# Single and paired substitutions in an antibody Fv modelled against a DUF2158 protein

The target was a DUF2158 domain-containing protein from Alphaproteobacteria.

Target sequence (residues cited without a prefix): MNETPWHMAYVEESKPDTYAPGAIVTLVTDGPDMAVIDHCAACNMVTVCWFDQNGYNEQVLPVEVLIDI

Starting Fv (heavy chain H: and light chain L:, each numbered sequentially): VH: EVQLVESGGGLVQPGGSLRLSCAASGFTISDYSMHWVRQAPGKGLEWVASINPKRGRISYADSVKGRFTISADTSKNTAYLQMNSLRAEDTAVYYCARTDPGTIEGGVYFDYWGQGTLVTVSS VL: DIQMTQSPSSLSASVGDRVTITCRASQSIYNFLAWYQQKPGKAPKLLIYSTSNLASGVPSRFSGSRSGTDFTLTISSLQPEDFATYYCQQNYKLPLTFGQGTKVEIK

The predicted pose of the binder on its target:
């Protein structure tokens, strides 16, 4: 069990995650809050959704551009 | 109309400090991400730092990490860049810019920029 | 870090010419690319986001496209007001990085 709490647990985009449906994510470069619908691990793509002034939005994004929040 | 006005630039010796201000009008900075981008004389653009004031999310370029601090005062609608331990290579025009974080299409792009403030670090 | 390599570094063209500027990313960045115009003594201005979407108020003579990691800004009919330096910027990963710029001069 490691006691160095943050430098190994999270921080870098090089730490790939598998996102469960319903996880809340945003862009690593900052963006809207989005909910994960599906994560295609084989293709490294994540389907996300969010609501804004234009209504319901859905998009497929590379996993590398996302962080959980 | 959206405006960003930078101030606080000037001449400073190496190892010195300056604080830059970016006064925003026409929008509320807590609804946006704010950025500093610099341009050395006759050179290209270099991203320096970003803040999302609502989330408190902050990021820095490696070249300034530990020396520069980005912050925001939402009551004054102003973003700041505290620059410590300044070096000659920090000499540049410093631009303030914003991004609407509610847009996902193509990530972070700087839709409005200020006119810049010159920082000269010289012995 | 993702390196953005622009070409050419400068060009001269006549009013009415078709001008093409390219930007190559050092890795896949999908459509996470913007273009900016900077006139001397002025701040940059957003032209194109997400590879090909024109920013508000940008004339339709400007367009952007991608082939793999190669991105192209095209000015279909160069106007006198298009004298400027153009920068690409990737926003796929931090640090955000810019190309070194392309200076467009009007004959």
């Amino acid at each position: 069990m490691n006691e160095t709490p943050w430098h190994m647990a999270y921080v870098e985009e090089s730490k790939p995650d598998t996102y469960a449906p319903g996880a809340i994510v945003t862009l690593v470069t900052d963006g809207p809050d989005m909910a994960v619908i599906d994560h295609c691990a084989a293709c490294n793509m994540v389907t996300v959704c969010w609501f804004d002034q234009n209504g319901y939005n859905e998009q497929v994004l590379p996993v590398e551009v996302l962080i959980d929040i | 109309e959206v405006q960003l006005v930078e101030s606080g630039g000037g001449l400073v010796q190496p190892g010195g400090s300056l604080r830059l201000s970016c006064a925003a009008s026409g929008f509320t900075i807590s609804d946006y991400s704010m950025h500093w981008v610099r341009q050395a004389p006759g050179k290209g653009l270099e991203w320096v730092a970003s803040i999302n004031p609502k989330r408190g999310r902050i990021s820095y370029a490696d070249s300034v990490k530990g020396r520069f601090t980005i912050s925001a005062d939402t009551s004054k609608n102003t973003a700041y860049l505290q620059m410590n331990s300044l070096r000659a290579e920090d000499t540049a025009v410093y631009y303030c810019a914003r991004t609407d974080p509610g847009t996902i299409e193509g990530g972070v792009y700087f839709d409005y920029w200020g006119q810049g403030t010159l920082v000269t670090v010289s012995s | 870090d993702i390196q953005m390599t622009q070409s050419p570094s400068s060009l001269s063209a006549s009013v009415g010419d078709r001008v093409t500027i390219t930007c190559r990313a050092s890795q896949s960045i999908y459509n996470f690319l913007a273009w900016y115009q900077q006139k001397p003594g002025k701040a940059p201005k957003l032209l194109i986001y997400s590879t090909s979407n024109l920013a508000s108020g940008v004339p339709s003579r400007f367009s952007g496209s991608r082939s793999g990691t190669d991105f192209t800004l095209t000015i279909s009919s160069l106007q006198p007001e298009d004298f400027a330096t153009y920068y690409c910027q990737q926003n796929y990963k931090l640090p955000l990085t810019f190309g070194q710029g392309t200076k467009v001069e009007i004959k």

All structures were computed rather than measured, as was every verdict on whether a substitution improved, impaired or maintained binding.

## 1. L:Leu96 in CDR-L3

The first variant had tyrosine in place of L:Leu96, which grazed the target's Thr29. It ranked lower than the starting design, which remained the incumbent. The variant could not be placed on the target with confidence, so its contacts were unknown. A large, rigid ring may have been too bulky for the space beside this target loop.

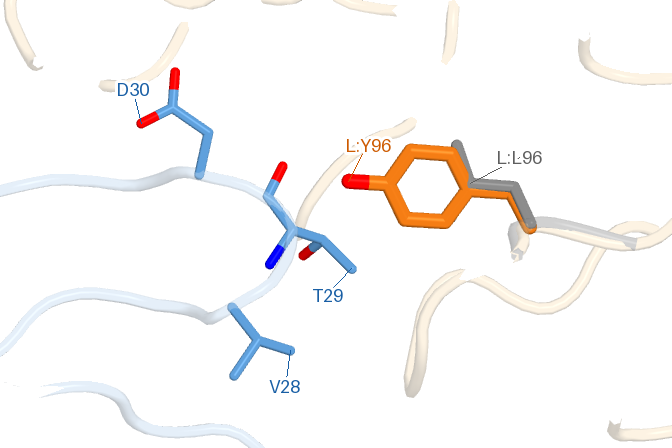
Tyrosine in place of L:Leu96, overlaid on the earlier pose near Val28, Thr29 and Asp30, with the old side chain gray, the new one orange and target residues blue. These views use one predicted model apiece and draw its polar contacts as dashes; the text goes by what most predictions agree on, which may be fewer bonds.

## 2. H:Arg55 in CDR-H2

Glycine was put in place of H:Arg55, which formed salt bridges with Asp30 and Asp33 and hydrogen bonds with Thr26 and the Gly31 backbone. The substitution was predicted to weaken binding and was discarded. No reliable pose emerged. Glycine offers neither charge nor side-chain hydrogen-bond donors, so the acidic loop had presumably lost an important partner.

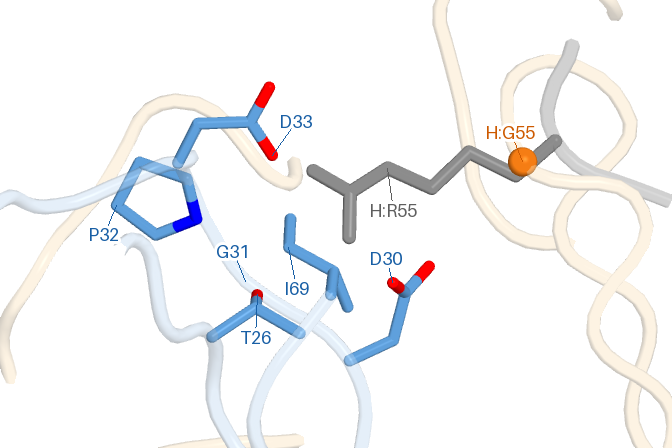
Glycine in place of H:Arg55, overlaid on the earlier pose near Thr26, Asp30, Gly31 and Asp33.

## 3. L:Tyr30 in CDR-L1

This variant carried isoleucine in place of L:Tyr30, whose ring lay against Pro62. It outperformed the starting design in silico and became the incumbent. Isoleucine kept the Pro62 contact, while nearby L:Phe32 lost its contact with Val65. A compact aliphatic group may have suited the nonpolar proline ring, although the contacts alone did not explain the gain.

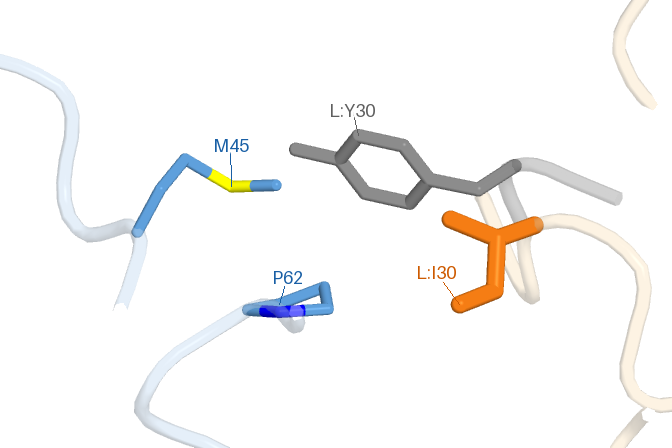
Isoleucine in place of L:Tyr30, with Met45 and Pro62.

## 4. H:Ile104 in CDR-H3

Proline was introduced in place of H:Ile104, which in the incumbent nestled among Leu27, Pro32, Met34, Trp50 and Gln59. The variant was a far poorer predicted binder and was set aside. Proline reached only Pro32 and Trp50. Its side chain folds back onto the backbone, so it probably could not fill this largely hydrophobic patch, and it may also have distorted the binder's loop.

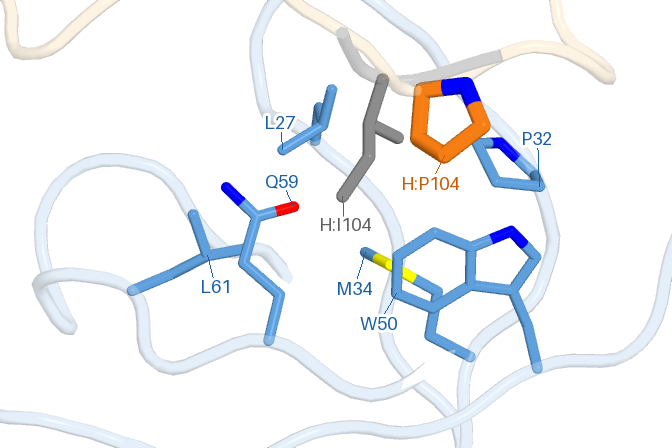
Proline in place of H:Ile104, with Leu27, Pro32, Met34, Trp50, Gln59 and Leu61.

## 5. H:Ile58 in CDR-H2

Threonine was tested in place of H:Ile58, which had no persistent contact with the target. The substitution was predicted to be harmless but offered no advantage, and the incumbent stood. Threonine made no lasting contact either. Exchanging one β-branched residue for another away from the binding surface apparently mattered little.

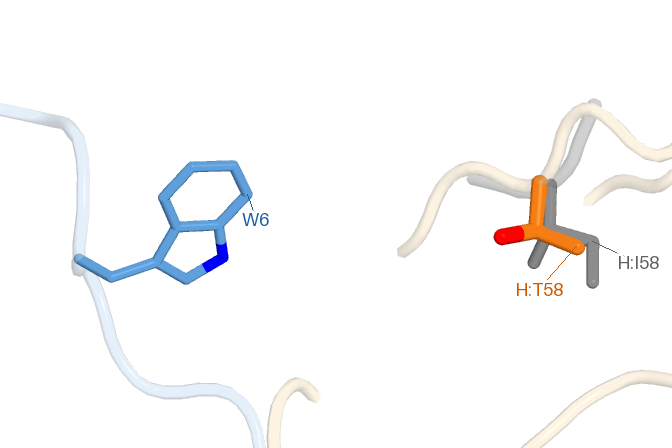
Threonine in place of H:Ile58, with the target's Trp6.

## 6. H:Gly102 in CDR-H3

Here leucine stood in place of H:Gly102, which made glancing contact with Pro32, Trp50 and Asp52. The variant underperformed the incumbent in silico and was dropped. Despite its size, leucine only brushed Pro32. The position seemed to offer no pocket for a bulky hydrophobic group, which may instead have disturbed the loop carrying H:Ile104.

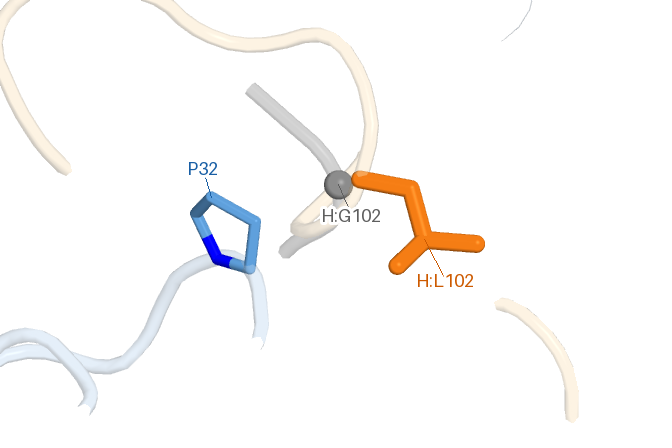
Leucine in place of H:Gly102, with Pro32.

## 7. H:Pro101 in CDR-H3 and L:Phe32 in CDR-L1

This variant combined leucine in place of H:Pro101 with leucine in place of L:Phe32. In the incumbent, the proline rested on Gly31 and the phenylalanine on Leu61. The pair ranked far lower and was not kept. The modelled complex was too uncertain to yield contacts. Losing the proline's rigidity, the aromatic surface or both could have been responsible, and the variant did not separate these possibilities.

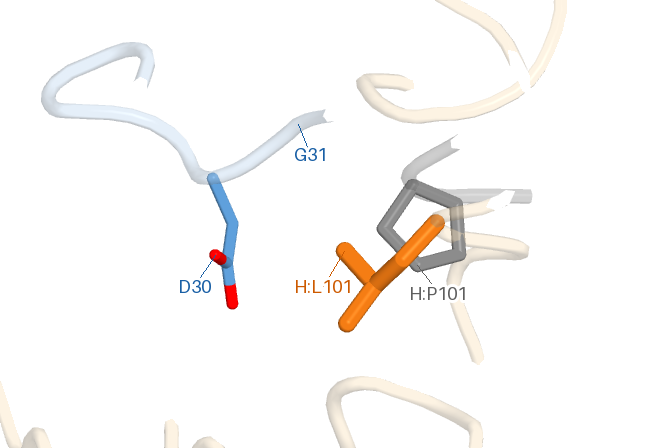
Leucine in place of H:Pro101, with Asp30 and Gly31.

## 8. L:Tyr92 in CDR-L3

Glutamine was placed in the position of L:Tyr92, which packed against Pro62, Glu64 and Val65 and hydrogen-bonded to Glu64. Predicted binding weakened sharply, leaving the incumbent unchanged. No dependable pose was obtained. Glutamine can form hydrogen bonds but lacks a broad ring, which suggested that tyrosine's packing against the target's short helix and adjoining proline was central to its role.

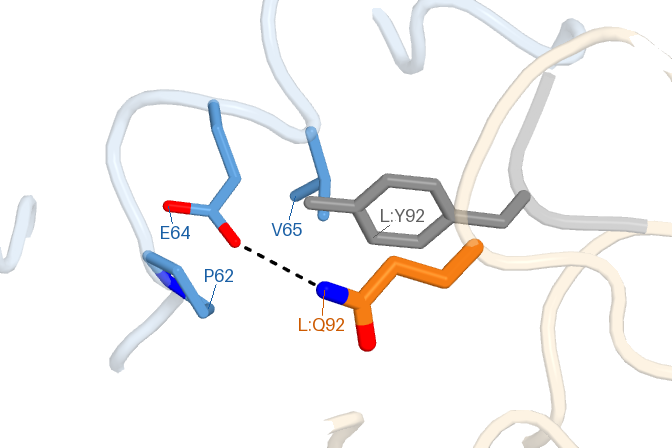
Glutamine in place of L:Tyr92, with Pro62, Glu64 and Val65.

## 9. H:Gly107 in CDR-H3

Methionine was tried in place of H:Gly107, which lay just within reach of Leu27. The variant ranked about level with the incumbent and was not adopted. Methionine did pack against Leu27, a chemically reasonable pairing. The added hydrophobic contact may have been too peripheral to matter, or offset by the loss of glycine's backbone freedom.

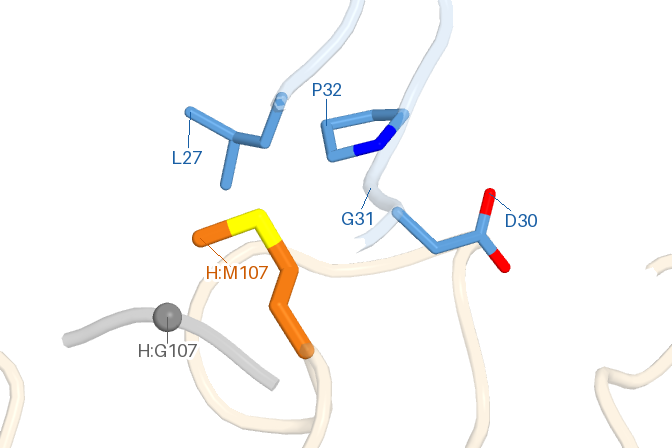
Methionine in place of H:Gly107, with the old binder overlaid on the new pose near Leu27, Asp30, Gly31 and Pro32.

## 10. L:Leu94 in CDR-L3

The substitution was glutamine in place of L:Leu94, which sat against Thr29. It was predicted to be harmful and was rejected. Glutamine only skimmed Val28 and Thr29. Although threonine carries a hydroxyl, it also presents a methyl group, and this site appeared to reward nonpolar packing more than a potential hydrogen bond.

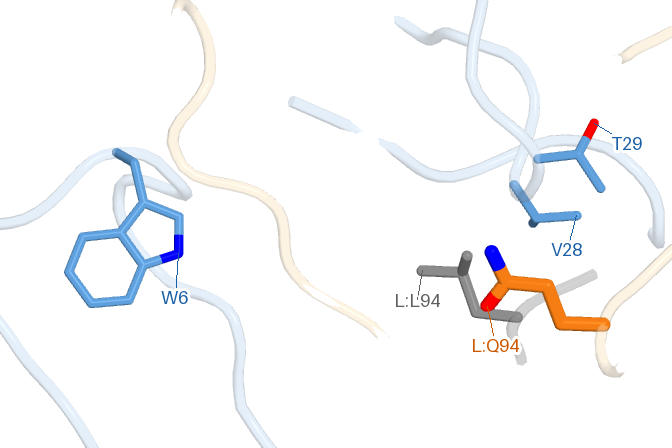
Glutamine in place of L:Leu94, with Trp6, Val28 and Thr29.

## 11. H:Pro101 in CDR-H3

Alanine was examined in place of H:Pro101, the residue resting on Gly31. The result was a poorer predicted binder, and the incumbent was retained. Alanine scarcely reached Gly31. Elsewhere, H:Arg55 lost its hydrogen bond to the Gly31 backbone and L:Tyr92 its packing on Pro62, while L:Phe32 regained contact with Val65. These scattered changes suggested that proline helped set the seating of the whole Fv, besides covering a target residue that has no side chain.

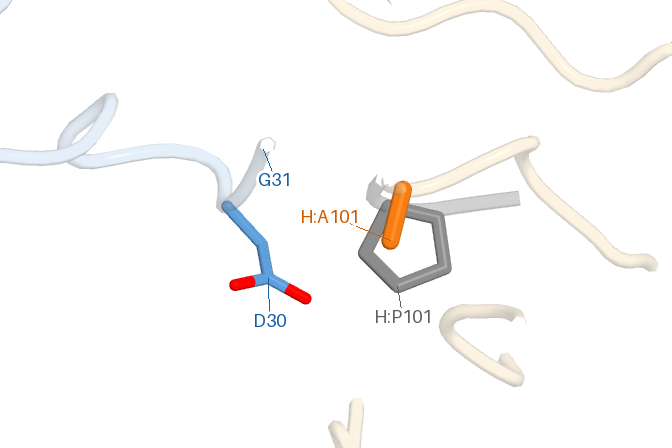
Alanine in place of H:Pro101, with Asp30 and Gly31.

## 12. H:Gly102 in CDR-H3

Aspartate was put in place of H:Gly102, at the fringe of Pro32, Trp50 and Asp52. Predicted binding was essentially unchanged, so the incumbent stayed. Aspartate made the same light contacts, though H:Arg55 no longer packed against Thr26, nor H:Pro101 against Gly31. Taken with the leucine variant, this implied that the position accepted a short polar group more readily than a larger hydrophobic one, even with Asp52 close by.

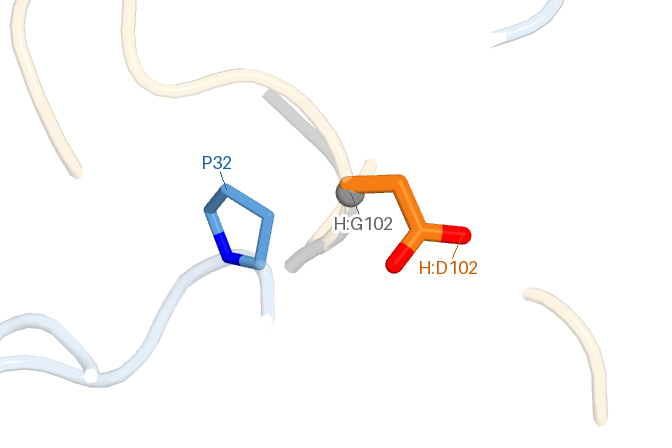
Aspartate in place of H:Gly102, with Pro32.

## 13. H:Gly102 and H:Val108 in CDR-H3

This variant paired serine in place of H:Gly102 with glutamine in place of H:Val108. The glycine had lightly touched Pro32, Trp50 and Asp52, and the valine had lain against Thr29. Together the substitutions were predicted to strengthen binding, and both joined L:Ile30 in a new incumbent.

Serine stayed at the margin of Pro32 and Trp50. Glutamine preserved the Thr29 contact, extended to Asp30 and hydrogen-bonded to that residue's backbone. A longer, amide-tipped side chain is well suited to the exposed backbone of a loop, making this a plausible source of the gain. Neither substitution was tested alone, however, so the credit belonged to the pair.

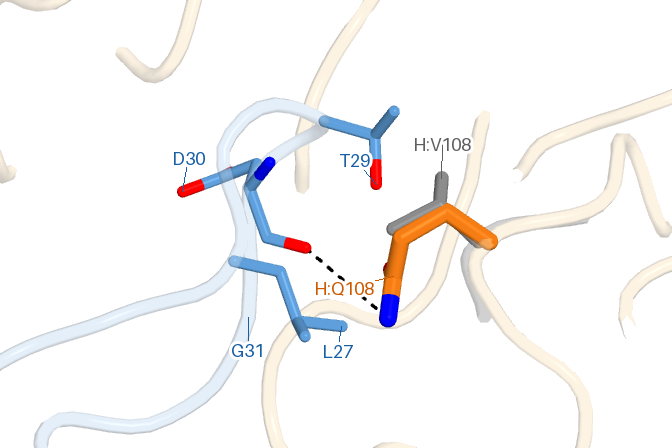
Glutamine in place of H:Val108, with Leu27, Thr29, Asp30 and Gly31.

## 14. H:Ser102 in CDR-H3 and L:Tyr92 in CDR-L3

Proline in place of H:Ser102 was combined with glutamine in place of L:Tyr92. The serine had brushed Pro32 and Trp50, whereas the tyrosine had covered Pro62, Glu64 and Val65 and hydrogen-bonded to Glu64. This variant underperformed by a wide margin in silico, and neither substitution was carried forward. Its position on the target could not be resolved with confidence. The same glutamine alone had caused a large predicted loss in variant 8 and could account for this one, leaving the proline's effect unknown.

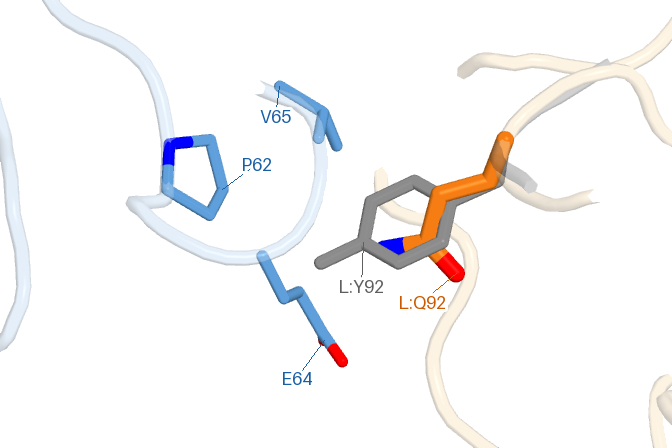
Glutamine in place of L:Tyr92, overlaid on the earlier pose near Pro62, Glu64 and Val65.

## 15. L:Lys93 in CDR-L3

Leucine was introduced in place of L:Lys93, which formed a salt bridge with Glu64. The variant ranked higher and took over as the incumbent. Leucine packed against Glu64, exchanging an ionic contact for a nonpolar one. Exposed salt bridges often contribute little, because water competes for both charges and lysine must give up flexibility. Leucine may have done better by covering the glutamate's aliphatic stem while L:Tyr92 supplied the hydrogen bond.

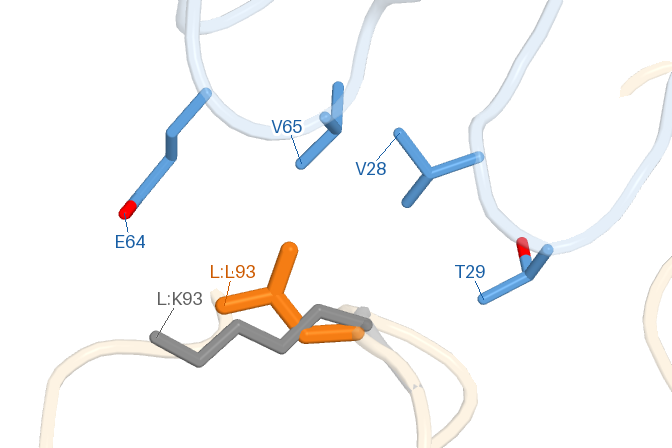
Leucine in place of L:Lys93, with the old binder overlaid on the new pose near Val28, Thr29, Glu64 and Val65.

## 16. H:Pro101 and H:Ser102 in CDR-H3

This variant had leucine in place of H:Pro101 and glycine in place of H:Ser102. In the incumbent, the proline lay on Gly31 and the serine grazed Pro32, Trp50 and Asp52. The combination was predicted to be harmful and was discarded. Leucine packed against both Asp30 and Gly31, while glycine had no stable contact. The substitutions could not be judged separately, but every variant lacking H:Pro101 had ranked lower, consistent with a role in shaping the loop that extra packing could not replace.

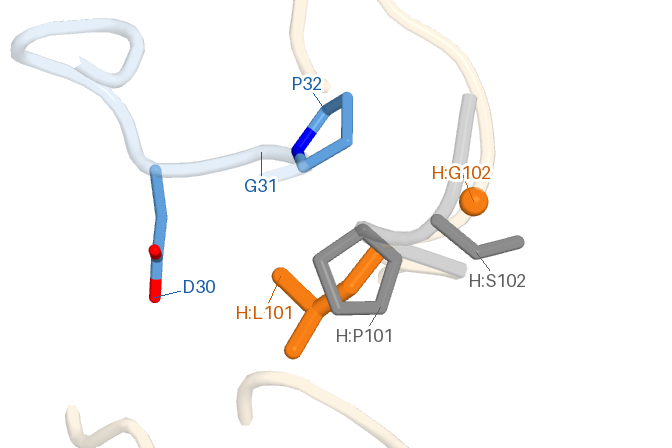
Leucine in place of H:Pro101 and glycine in place of H:Ser102, with Asp30, Gly31 and Pro32.

## The final design and the target's preferences

The best design was variant 15, which carried L:Ile30, L:Leu93, H:Ser102 and H:Gln108. It was a far better predicted binder than the starting Fv, and its interface was modelled with confidence.

Final sequence: VH: EVQLVESGGGLVQPGGSLRLSCAASGFTISDYSMHWVRQAPGKGLEWVASINPKRGRISYADSVKGRFTISADTSKNTAYLQMNSLRAEDTAVYYCARTDPSTIEGGQYFDYWGQGTLVTVSS VL: DIQMTQSPSSLSASVGDRVTITCRASQSIINFLAWYQQKPGKAPKLLIYSTSNLASGVPSRFSGSRSGTDFTLTISSLQPEDFATYYCQQNYLLPLTFGQGTKVEIK

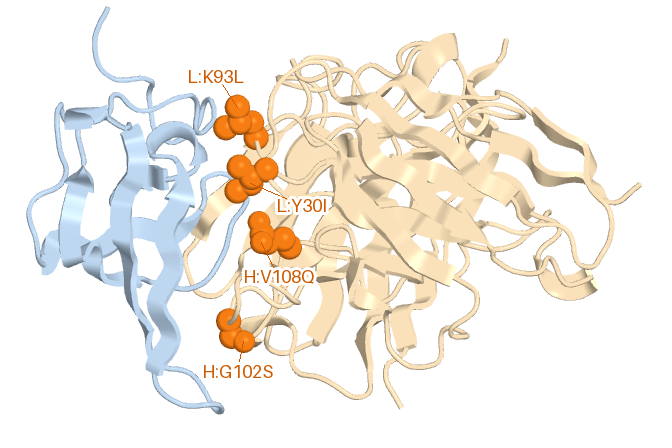
The final complex, with the target pale blue, the binder pale orange and the side chains that differ from the start shown as orange spheres.

At the acidic target loop, the predictions favored positive charge and hydrogen-bond donors. In the final model, H:Arg55 paired with Asp33, H:Arg57 with Asp30 and the Val28 backbone, and H:Ser33 and H:Asn52 hydrogen-bonded to Asp30. Of these binder residues, only H:Arg55 had been tested by substitution. H:Ser102 and H:Gln108 were favored as a pair, although the glutamine's hydrogen bond was not among the main contacts of the final model.

Elsewhere, the predictions favored close-fitting nonpolar groups. These were H:Ile104 in the patch formed by Leu27, Pro32, Trp50, Gln59 and Leu61, the rigid H:Pro101 over Gly31, and L:Leu94 and L:Leu96 against Thr29. Around Pro62, Glu64 and Val65, the preferred arrangement was the ring and hydroxyl of L:Tyr92, supported by the aliphatic L:Ile30 and L:Leu93.

The predictions argued against removing H:Arg55 or H:Pro101, putting proline in place of H:Ile104, or putting glutamine in place of L:Tyr92 or L:Leu94. They also disfavored the extra bulk of tyrosine at L:96 and leucine at H:102. Added contact was not sufficient in itself: the favored designs kept the central hydrophobic and charged anchors and adjusted the residues around them.